User: The target is a DUF6174 domain-containing protein from Bacterioplanoides sp., possibly a single domain of it: MKSSYLMLMLGITTGCSWLAHSPAEAPENYTMRVTQQCFCHPQFSGPFDIEIRQGAPYRAVRSSDGKAIPLSWVGNEVPDLAVIMRRIQQAEAQAAYQLEINWSDEAGIPSSVYIDRSEMIADDEVTYRIENFQRL

The starting design is this nanobody: QVQLVESGGGLVQAGGSLRLSCAASGSTIINYDGGWYRQAPGKERELVAAIKSSNGSTYYADSVKGRFTISRDNAKNTVYLQMNSLKPEDTAVYYCAALNPRLFEEYWGQGTQVTVSS

Predicted complex (target, then binder):
């Protein structure tokens, strides 16, 4: 059973939509615009327009000027959906201090994700914003 | 709309101290995490220190631990960086940031030059 839907979203009374949106796997082929905000190196904040094909980075540019960025950043310093979905799963498994997800109109695709892993660590907050998602 | 203005930079001899101030105007930054970055010539901008708005917990880069202290005064709408035991390697433009990742908001100051002579 691919039971990310069965991660027992606490009580599930108001969380029926959570089961419909719980990510199992990132899409293999898509484009999106991704931005992150954190106390991290500003060059990785974006926004970036990225294209994933067959689960791997195919094209990536800085949205502001269209200049290519290294593909090696994608999935590492620049998050793709696989990274974001894994970070959500980790936040749930590790009982992060705060986890807030806004979902897009596309099933299983967030529009924003806020994670604060620990109340007592000043540099561990991050927000991901996903825009212009298109499955290919 | 928040504007951040750094002050307190300048020239100082190695071993000396400086206190940087980051005054916010336009709106309060009480709900914003405060941060200081620095950028030396030919280097990438790096995070130096951060302070959480909710409980005042702090972060310091290893290179400044024990020498630098970040603090905030919410009544004055200001974030500070106390820099002690300064080294030539601390020479950089220092930038203040105010971030609220939950609201996806960030503001930056213009930077202030710190130069540490040997």
């Amino acid at each position: 059973m691919k039971s990310s839907y069965l991660m027992l979203m606490l009580g599930i009374t108001t969380g029926c939509s959570w089961l419909a949106h719980s990510p199992a796997e990132a899409p293999e082929n898509y484009t999106m615009r991704v931005t992150q905000q954190c106390f991290c190196h500003p060059q990785f904040s974006g926004p970036f327009d990225i294209e994933i094909r067959q689960g791997a980075p195919y094209r990536a540019v800085r949205s502001s000027d269209g200049k290519a960025i290294p593909l090696s950043w994608v999935g590492n310093e620049v998050p793709d959906l696989a990274v974001i979905m894994r970070r959500i799963q980790q936040a749930e498994a590790q009982a992060a201090y705060q986890l807030e997800i806004n979902w897009s109109d596309e099933a299983g695709i967030p529009s924003s994700v806020y994670i604060d892993r620990s109340e007592m660590i000043a540099d561990d907050e991050v927000t991901y914003r996903i825009e212009n998602f298109q499955r290919l | 709309q928040v504007q951040l203005v750094e002050s307190g930079g300048g020239l100082v001899q190695a071993g000396g101290s400086l206190r940087l101030s980051c005054a916010a105007s336009g709106s309060t930054i009480i709900n914003y995490d405060g941060g200081w970055y620095r950028q030396a010539p030919g280097k990438e901008r790096e995070l130096v220190a951060a302070i959480k708005s909710s409980n005042g917990s702090t972060y310091y880069a290893d290179s400044v631990k024990g020498r630098f202290t970040i603090s905030r005064d919410n009544a004055k709408n200001t974030v500070y960086l106390q820099m002690n035991s300064l080294k030539p390697e601390d020479t950089a433009v220092y930038y203040c940031a105010a971030l609220n990742p939950r609201l996806f908001e960030e503001y930056w100051g213009q930077g202030t030059q710190v130069t540490v002579s040997s």

How does it sit?

Reply: All structures and binding effects described here come from computation, with nothing measured. Numbering runs sequentially along each chain, without an antibody scheme.

The binder's Asp33, Tyr37, Leu47, Ala50 and Leu99 surround target Phe39, while its framework also meets target His41 and Pro42. CDR2 holds the target loop from Ser118 to Asp123, and CDR3 lies across the target's strands.

User: Take a binder variant with asparagine in place of Thr58, glutamate in place of Arg102 and asparagine in place of Glu106. How does it fare?

Reply: It is predicted to be very harmful, and no reliable pose emerges. Arg102 normally forms a salt bridge with target Glu100, hydrogen-bonds to Gln98 and rests on Tyr114. Glutamate would put like charges together, a plausible cause, though the mutations are not separated.

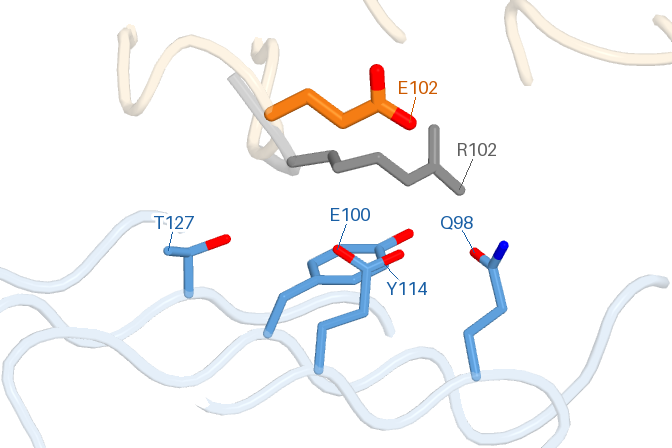
Glutamate in place of Arg102 near target Gln98, Glu100 and Tyr114, with the old side chain gray, the new one orange and target residues blue. The close-ups each come from a single predicted structure, whose polar contacts are dashed; only those that persist from model to model count as bonds in the text.

User: What about serine in place of Gly35, glycine in place of Ser57 and aspartate in place of Glu106?

Reply: This set is predicted to be strongly harmful, leaving the placement uncertain. Gly35 and Glu106 only graze target Phe39 and Gln37, respectively, and Ser57 rests on target Met120. Those modest contacts do not explain so large a loss.

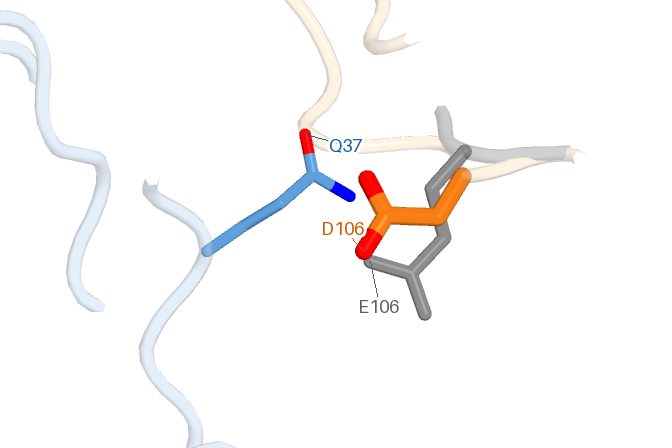
Aspartate in place of Glu106 near target Gln37, overlaid on the earlier pose.

User: And isoleucine in place of both Thr58 and Arg102, with threonine in place of Glu105?

Reply: The combination is predicted to be very harmful, with no dependable binding geometry. Isoleucine cannot reproduce arginine's salt bridge to target Glu100, which may contribute. Glu105 bonds to target Gln37 through its backbone, something threonine could in principle retain.

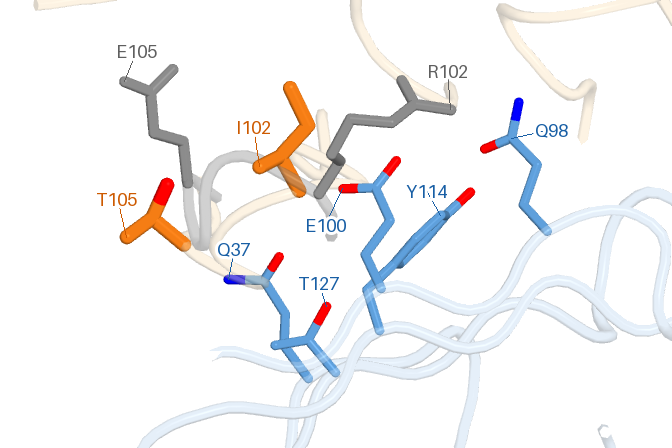
Isoleucine in place of Arg102 and threonine in place of Glu105, overlaid on the earlier pose near target Gln37, Glu100 and Tyr114.

User: Suppose there is proline in place of Ala50, histidine in place of Arg102 and leucine in place of Phe104.

Reply: Together they are predicted to be severely harmful, and the pose becomes doubtful. Ala50 touches target Phe39, Arg102 reaches Glu100, and Phe104 covers Thr35, Gln37, Thr127 and Arg129. Proline could distort the backbone, histidine is shorter and mostly neutral, and leucine offers less surface, so any could be responsible.

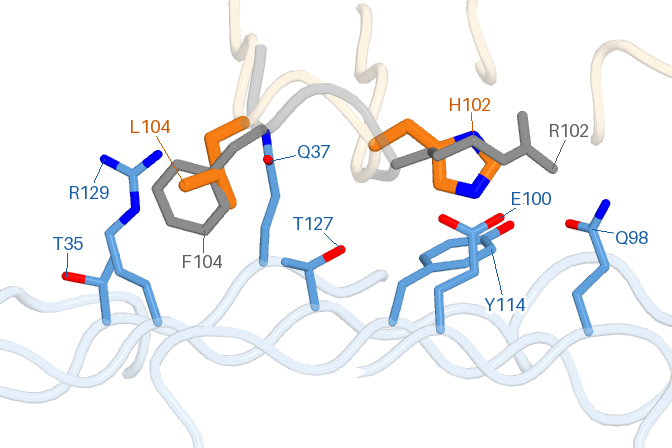
Leucine in place of Phe104 and histidine in place of Arg102 near target Gln37, Glu100, Tyr114 and Arg129.

User: What does arginine in place of Lys52 do?

Reply: It is predicted to be harmful, and the complex has no settled arrangement. Lys52 pairs with target Asp116 and Glu125 and bonds to the backbone of Ser118, Glu119 and Ile121. Arginine keeps the charge, so its different shape may fit poorly in this particular design.

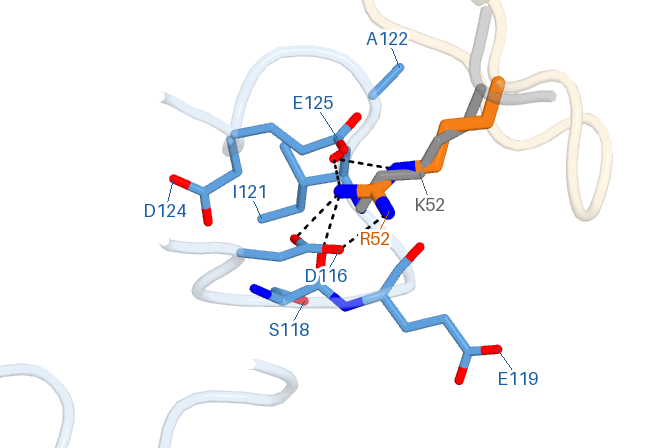
Arginine in place of Lys52 near target Asp116, Glu119, Ile121 and Glu125.

User: How about aspartate in place of Gly35, lysine in place of Tyr59 and tyrosine in place of Phe104?

Reply: That variant is predicted to be highly harmful, with no trustworthy pose. It puts a charge beside target Phe39, removes the ring resting on target Asp123 and adds a hydroxyl to Phe104's contact surface. Their separate costs are unknown.

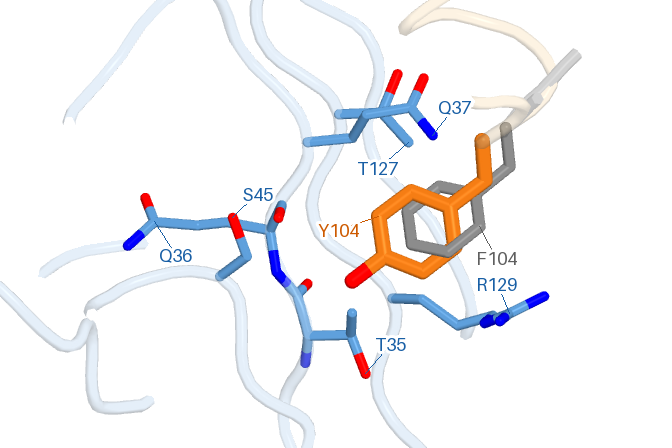
Tyrosine in place of Phe104, overlaid on the earlier pose near target Thr35, Gln37, Thr127 and Arg129.

User: And threonine in place of Leu103?

Reply: Here it is predicted to be harmful, leaving the docking unclear. Leu103 has no steady contact with the target, so contacts offer no explanation. An effect on the shape of CDR3 is possible.

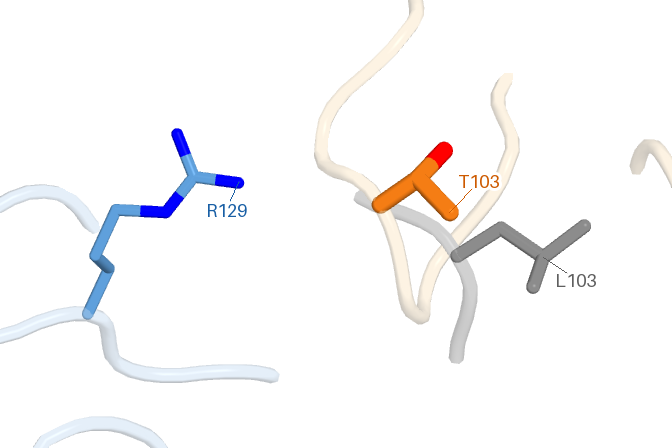
Threonine in place of Leu103 near target Arg129.

User: What happens with tyrosine in place of Gly34, aspartate in place of Ser57 and tyrosine in place of Phe104?

Reply: These are predicted to be very harmful, and no clear pose results. A ring replacing Gly34 might crowd target Phe39, while Asp57 brings negative charge toward an acidic target loop. Tyr104 again has company, so its own effect stays unresolved.

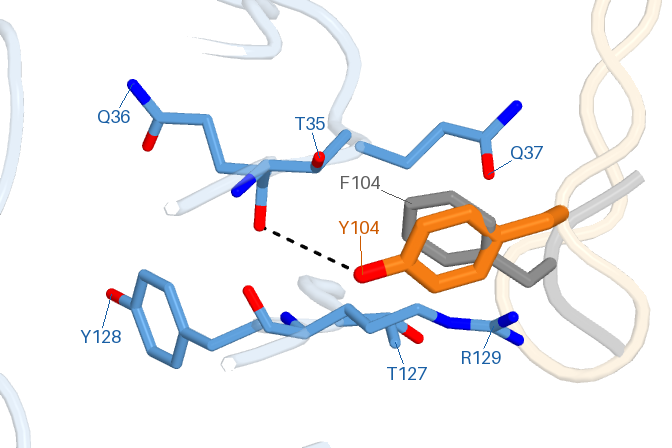
Tyrosine in place of Phe104 near target Thr35, Gln37, Thr127 and Arg129.

User: Consider serine in place of Pro101.

Reply: Serine is predicted to be harmful, with the binder's position left uncertain. Pro101 lies against target Tyr114, and its backbone bonds to Thr127. A small polar side chain probably supplies too little nonpolar surface there.

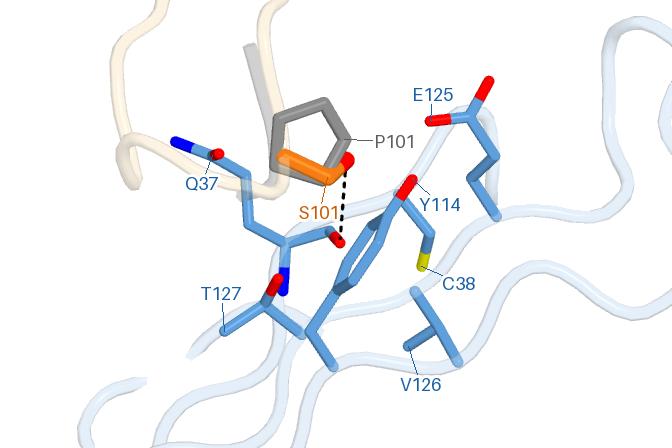
Serine in place of Pro101 near target Tyr114, Val126 and Thr127.

User: And alanine in place of Ser57?

Reply: It is predicted to be harmless, making no real difference. Alanine rests on target Met120 just as serine does, suggesting the hydroxyl is dispensable here. The starting sequence remains the working design.

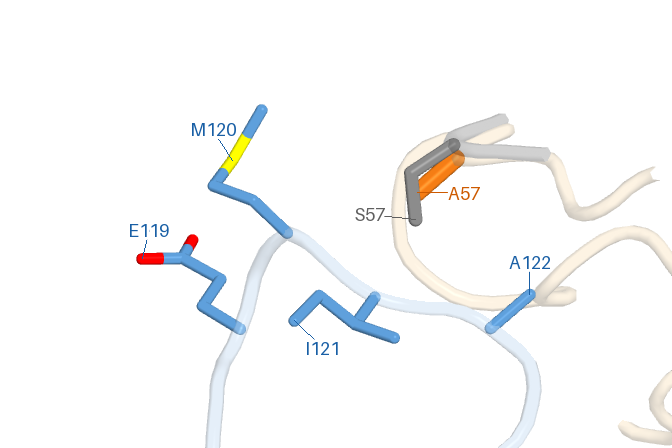
Alanine in place of Ser57 near target Glu119 and Met120.

User: What about glycine in place of Asp33, threonine in place of Ser54 and isoleucine in place of Pro101?

Reply: This variant is predicted to be very helpful and becomes the working design. Ile101 keeps proline's contacts with target Tyr114 and Thr127 and extends to Gln37, Cys38, Phe39, Glu125 and Val126. Gly33 gives up most contact with target Phe39 but removes a negative charge near Glu125. Thr54 makes no lasting contact.

Better filling and less repulsion probably outweigh the loss of Lys52's salt bridge to target Glu125 and Arg102's bond to target Gln98, though no mutation can take sole credit.

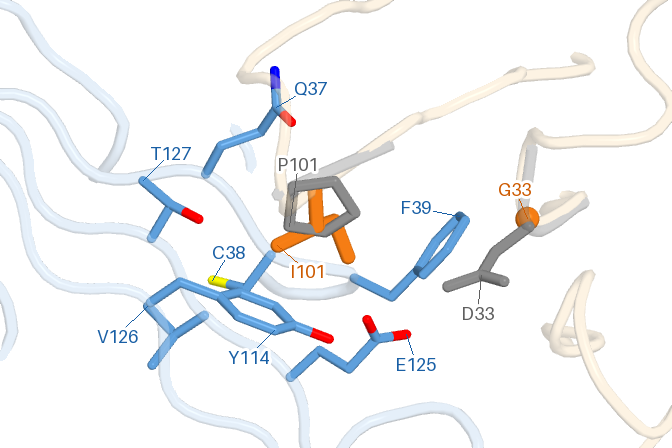
Isoleucine in place of Pro101 and glycine in place of Asp33 near target Phe39, Tyr114, Glu125 and Thr127.

User: On that background, what does methionine in place of Arg102 do?

Reply: The swap is predicted to be harmful. Methionine still touches target Tyr114 but loses the salt bridge to Glu100, and a new bond from binder Glu106 to target Gln37 does not compensate. This single mutation suggests the positive charge matters, consistent with the earlier replacements.

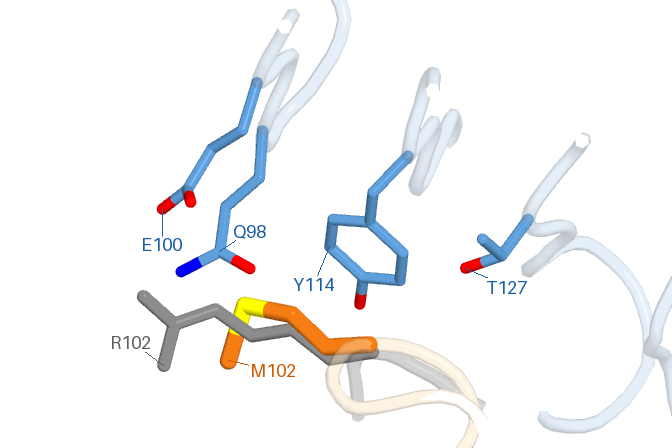
Methionine in place of Arg102 near target Gln98, Glu100 and Tyr114.

User: And threonine in place of Ala50, valine in place of Ile51 and histidine in place of Phe104?

Reply: They are predicted to be strongly harmful, with no convincing pose. Threonine adds bulk where Ala50 meets target Phe39, and histidine makes the ring over target Thr35 to Gln37 smaller and more polar. Ile51 only brushes target Ala122. The blame cannot be divided.

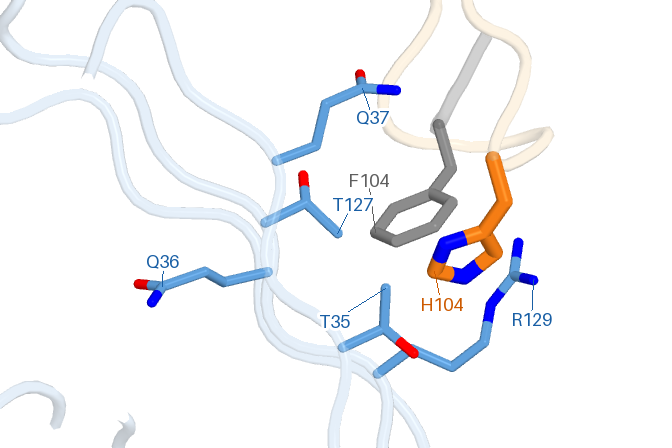
Histidine in place of Phe104, overlaid on the earlier pose near target Thr35, Gln37, Thr127 and Arg129.

User: How does valine in place of Ala50 fare, with aspartate in place of Asn55 and lysine in place of Phe104?

Reply: This too is predicted to be very harmful, and the placement is unreliable. Valine may crowd target Phe39, aspartate cannot donate Asn55's hydrogen bond to the target Glu119 backbone, and lysine trades a ring for positive charge near target Arg129. Any of these could contribute.

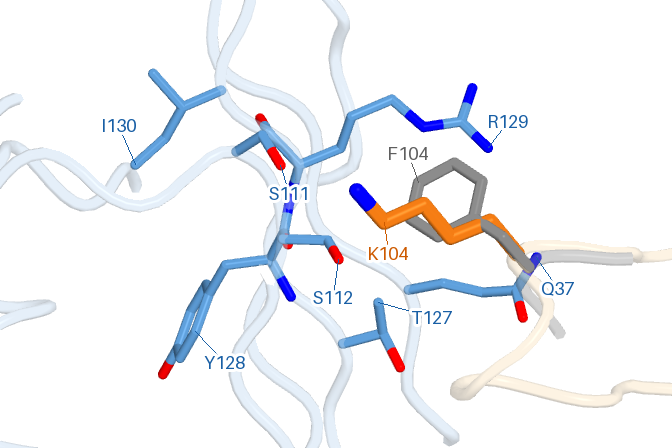
Lysine in place of Phe104, overlaid on the earlier pose near target Gln37, Thr127 and Arg129.

User: What does threonine in place of Leu103 do in the current working design?

Reply: Now it is predicted to be helpful, and it is carried forward. Threonine just grazes target Arg129, while neighboring Arg102 regains its bond to target Gln98 and packs less against Glu100. The benefit is probably indirect, and the reversal shows that it depends on the surrounding sequence.

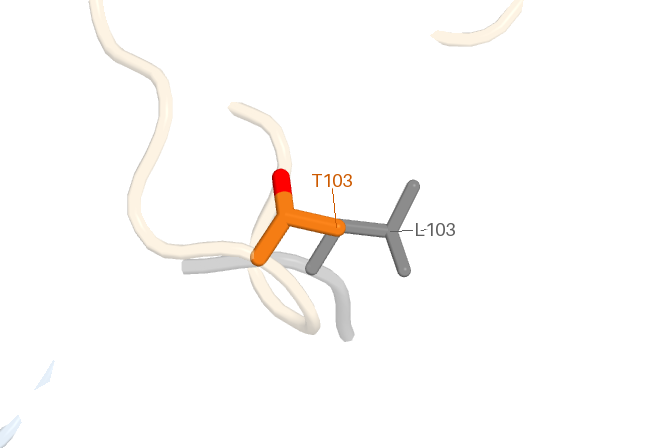
Threonine in place of Leu103, with no target residue close enough to draw.

User: And leucine in place of Ile51?

Reply: Leucine is predicted to be very harmful. Both side chains make only glancing contact with target Ala122, so the interface does not explain it. Different branching might disturb the binder's own packing beneath CDR2.

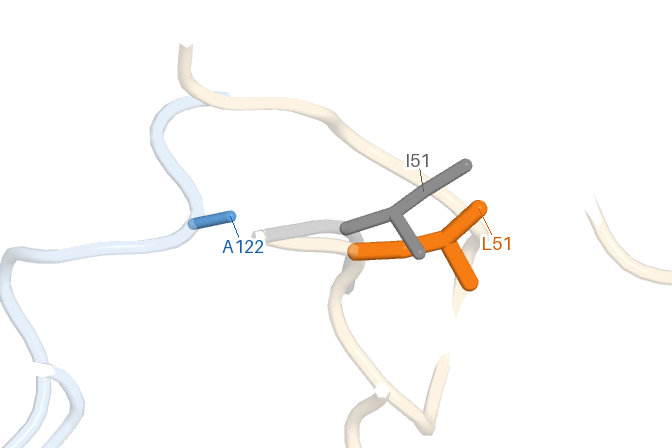
Leucine in place of Ile51 near target Ala122.

User: What about serine in place of Thr28, glycine in place of Asn31 and arginine in place of Lys52?

Reply: The trio is predicted to be helpful and joins the working design. Positions 28 and 31 have no steady target contacts before or after. Arg52 bridges both target Asp116 and Glu125, where lysine now reaches only Asp116, though it drops the backbone bond to Glu119. Binder Thr58 gains a backbone bond with target Ala122, and Ile101 loses contact with target Tyr114.

Arginine's broad charged group plausibly suits this acidic site, but it is predicted to be harmful alone in the starting design, so its benefit probably depends on other mutations.

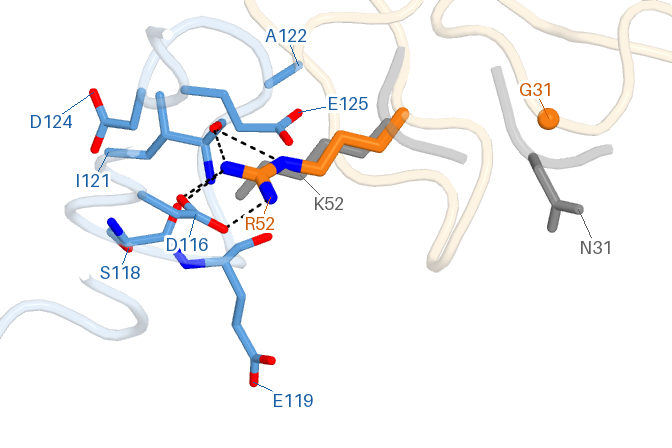
Arginine in place of Lys52 and glycine in place of Asn31, with target Asp116, Ser118, Ile121 and Glu125.

User: And phenylalanine in place of Ile101?

Reply: It is predicted to be strongly harmful. The ring keeps isoleucine's contacts and adds target Tyr114, and binder Leu99 and Glu105 gain contacts with target Gln37. However, Thr58 loses its bond with target Ala122, and Phe104 loses contact with target Gln36. The ring may be too large, shifting the binder despite touching more of the target.

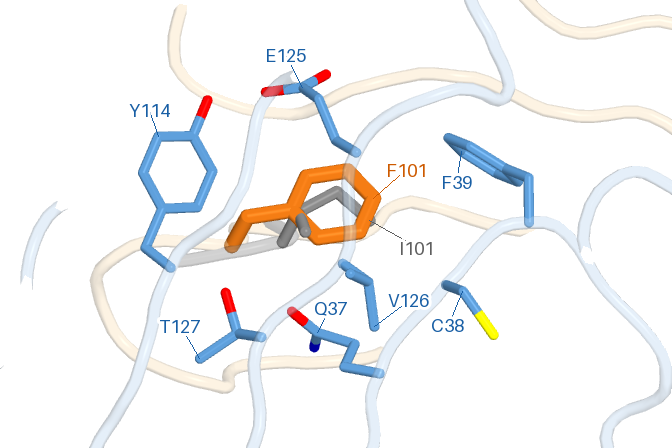
Phenylalanine in place of Ile101 near target Gln37, Phe39, Tyr114 and Glu125.

User: Which design is best overall, and what does this target want?

Reply: The best carries Ser28, Gly31, Gly33, Arg52, Thr54, Ile101 and Thr103. It is predicted to bind much better than the start, with a confidently modelled interface: QVQLVESGGGLVQAGGSLRLSCAASGSSIIGYGGGWYRQAPGKERELVAAIRSTNGSTYYADSVKGRFTISRDNAKNTVYLQMNSLKPEDTAVYYCAALNIRTFEEYWGQGTQVTVSS

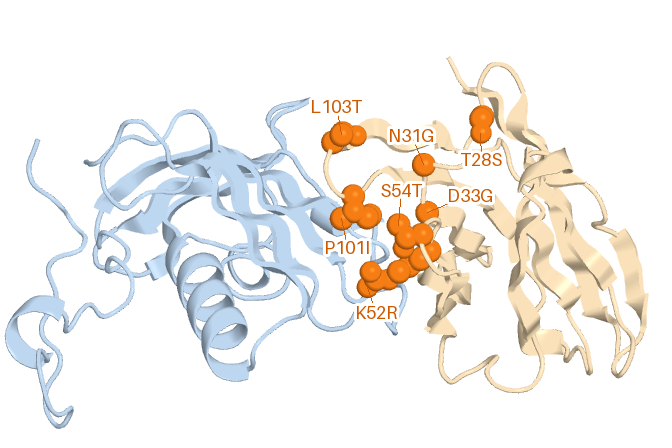
The final complex, with the target pale blue, the binder pale orange and side chains that differ from the start as orange spheres.

The predictions favor nonpolar and aromatic surface around target Phe39, supplied by binder Tyr37, Leu47, Ala50, Leu99 and Ile101. Position 101 appears to suit a medium-sized hydrophobic side chain. They also favor positive charges at 52, facing target Asp116 and Glu125, and at 102, facing target Glu100. Phe104 is worth keeping over the target's strands, although its replacements never appear alone.

The predictions argue against serine or phenylalanine at 101, leucine at 51 and loss of charge at 102, and more tentatively against an acid at 33 or extra bulk at 50. Position 57 tolerates serine or alanine, while Arg52 and Thr103 are favored only alongside other mutations.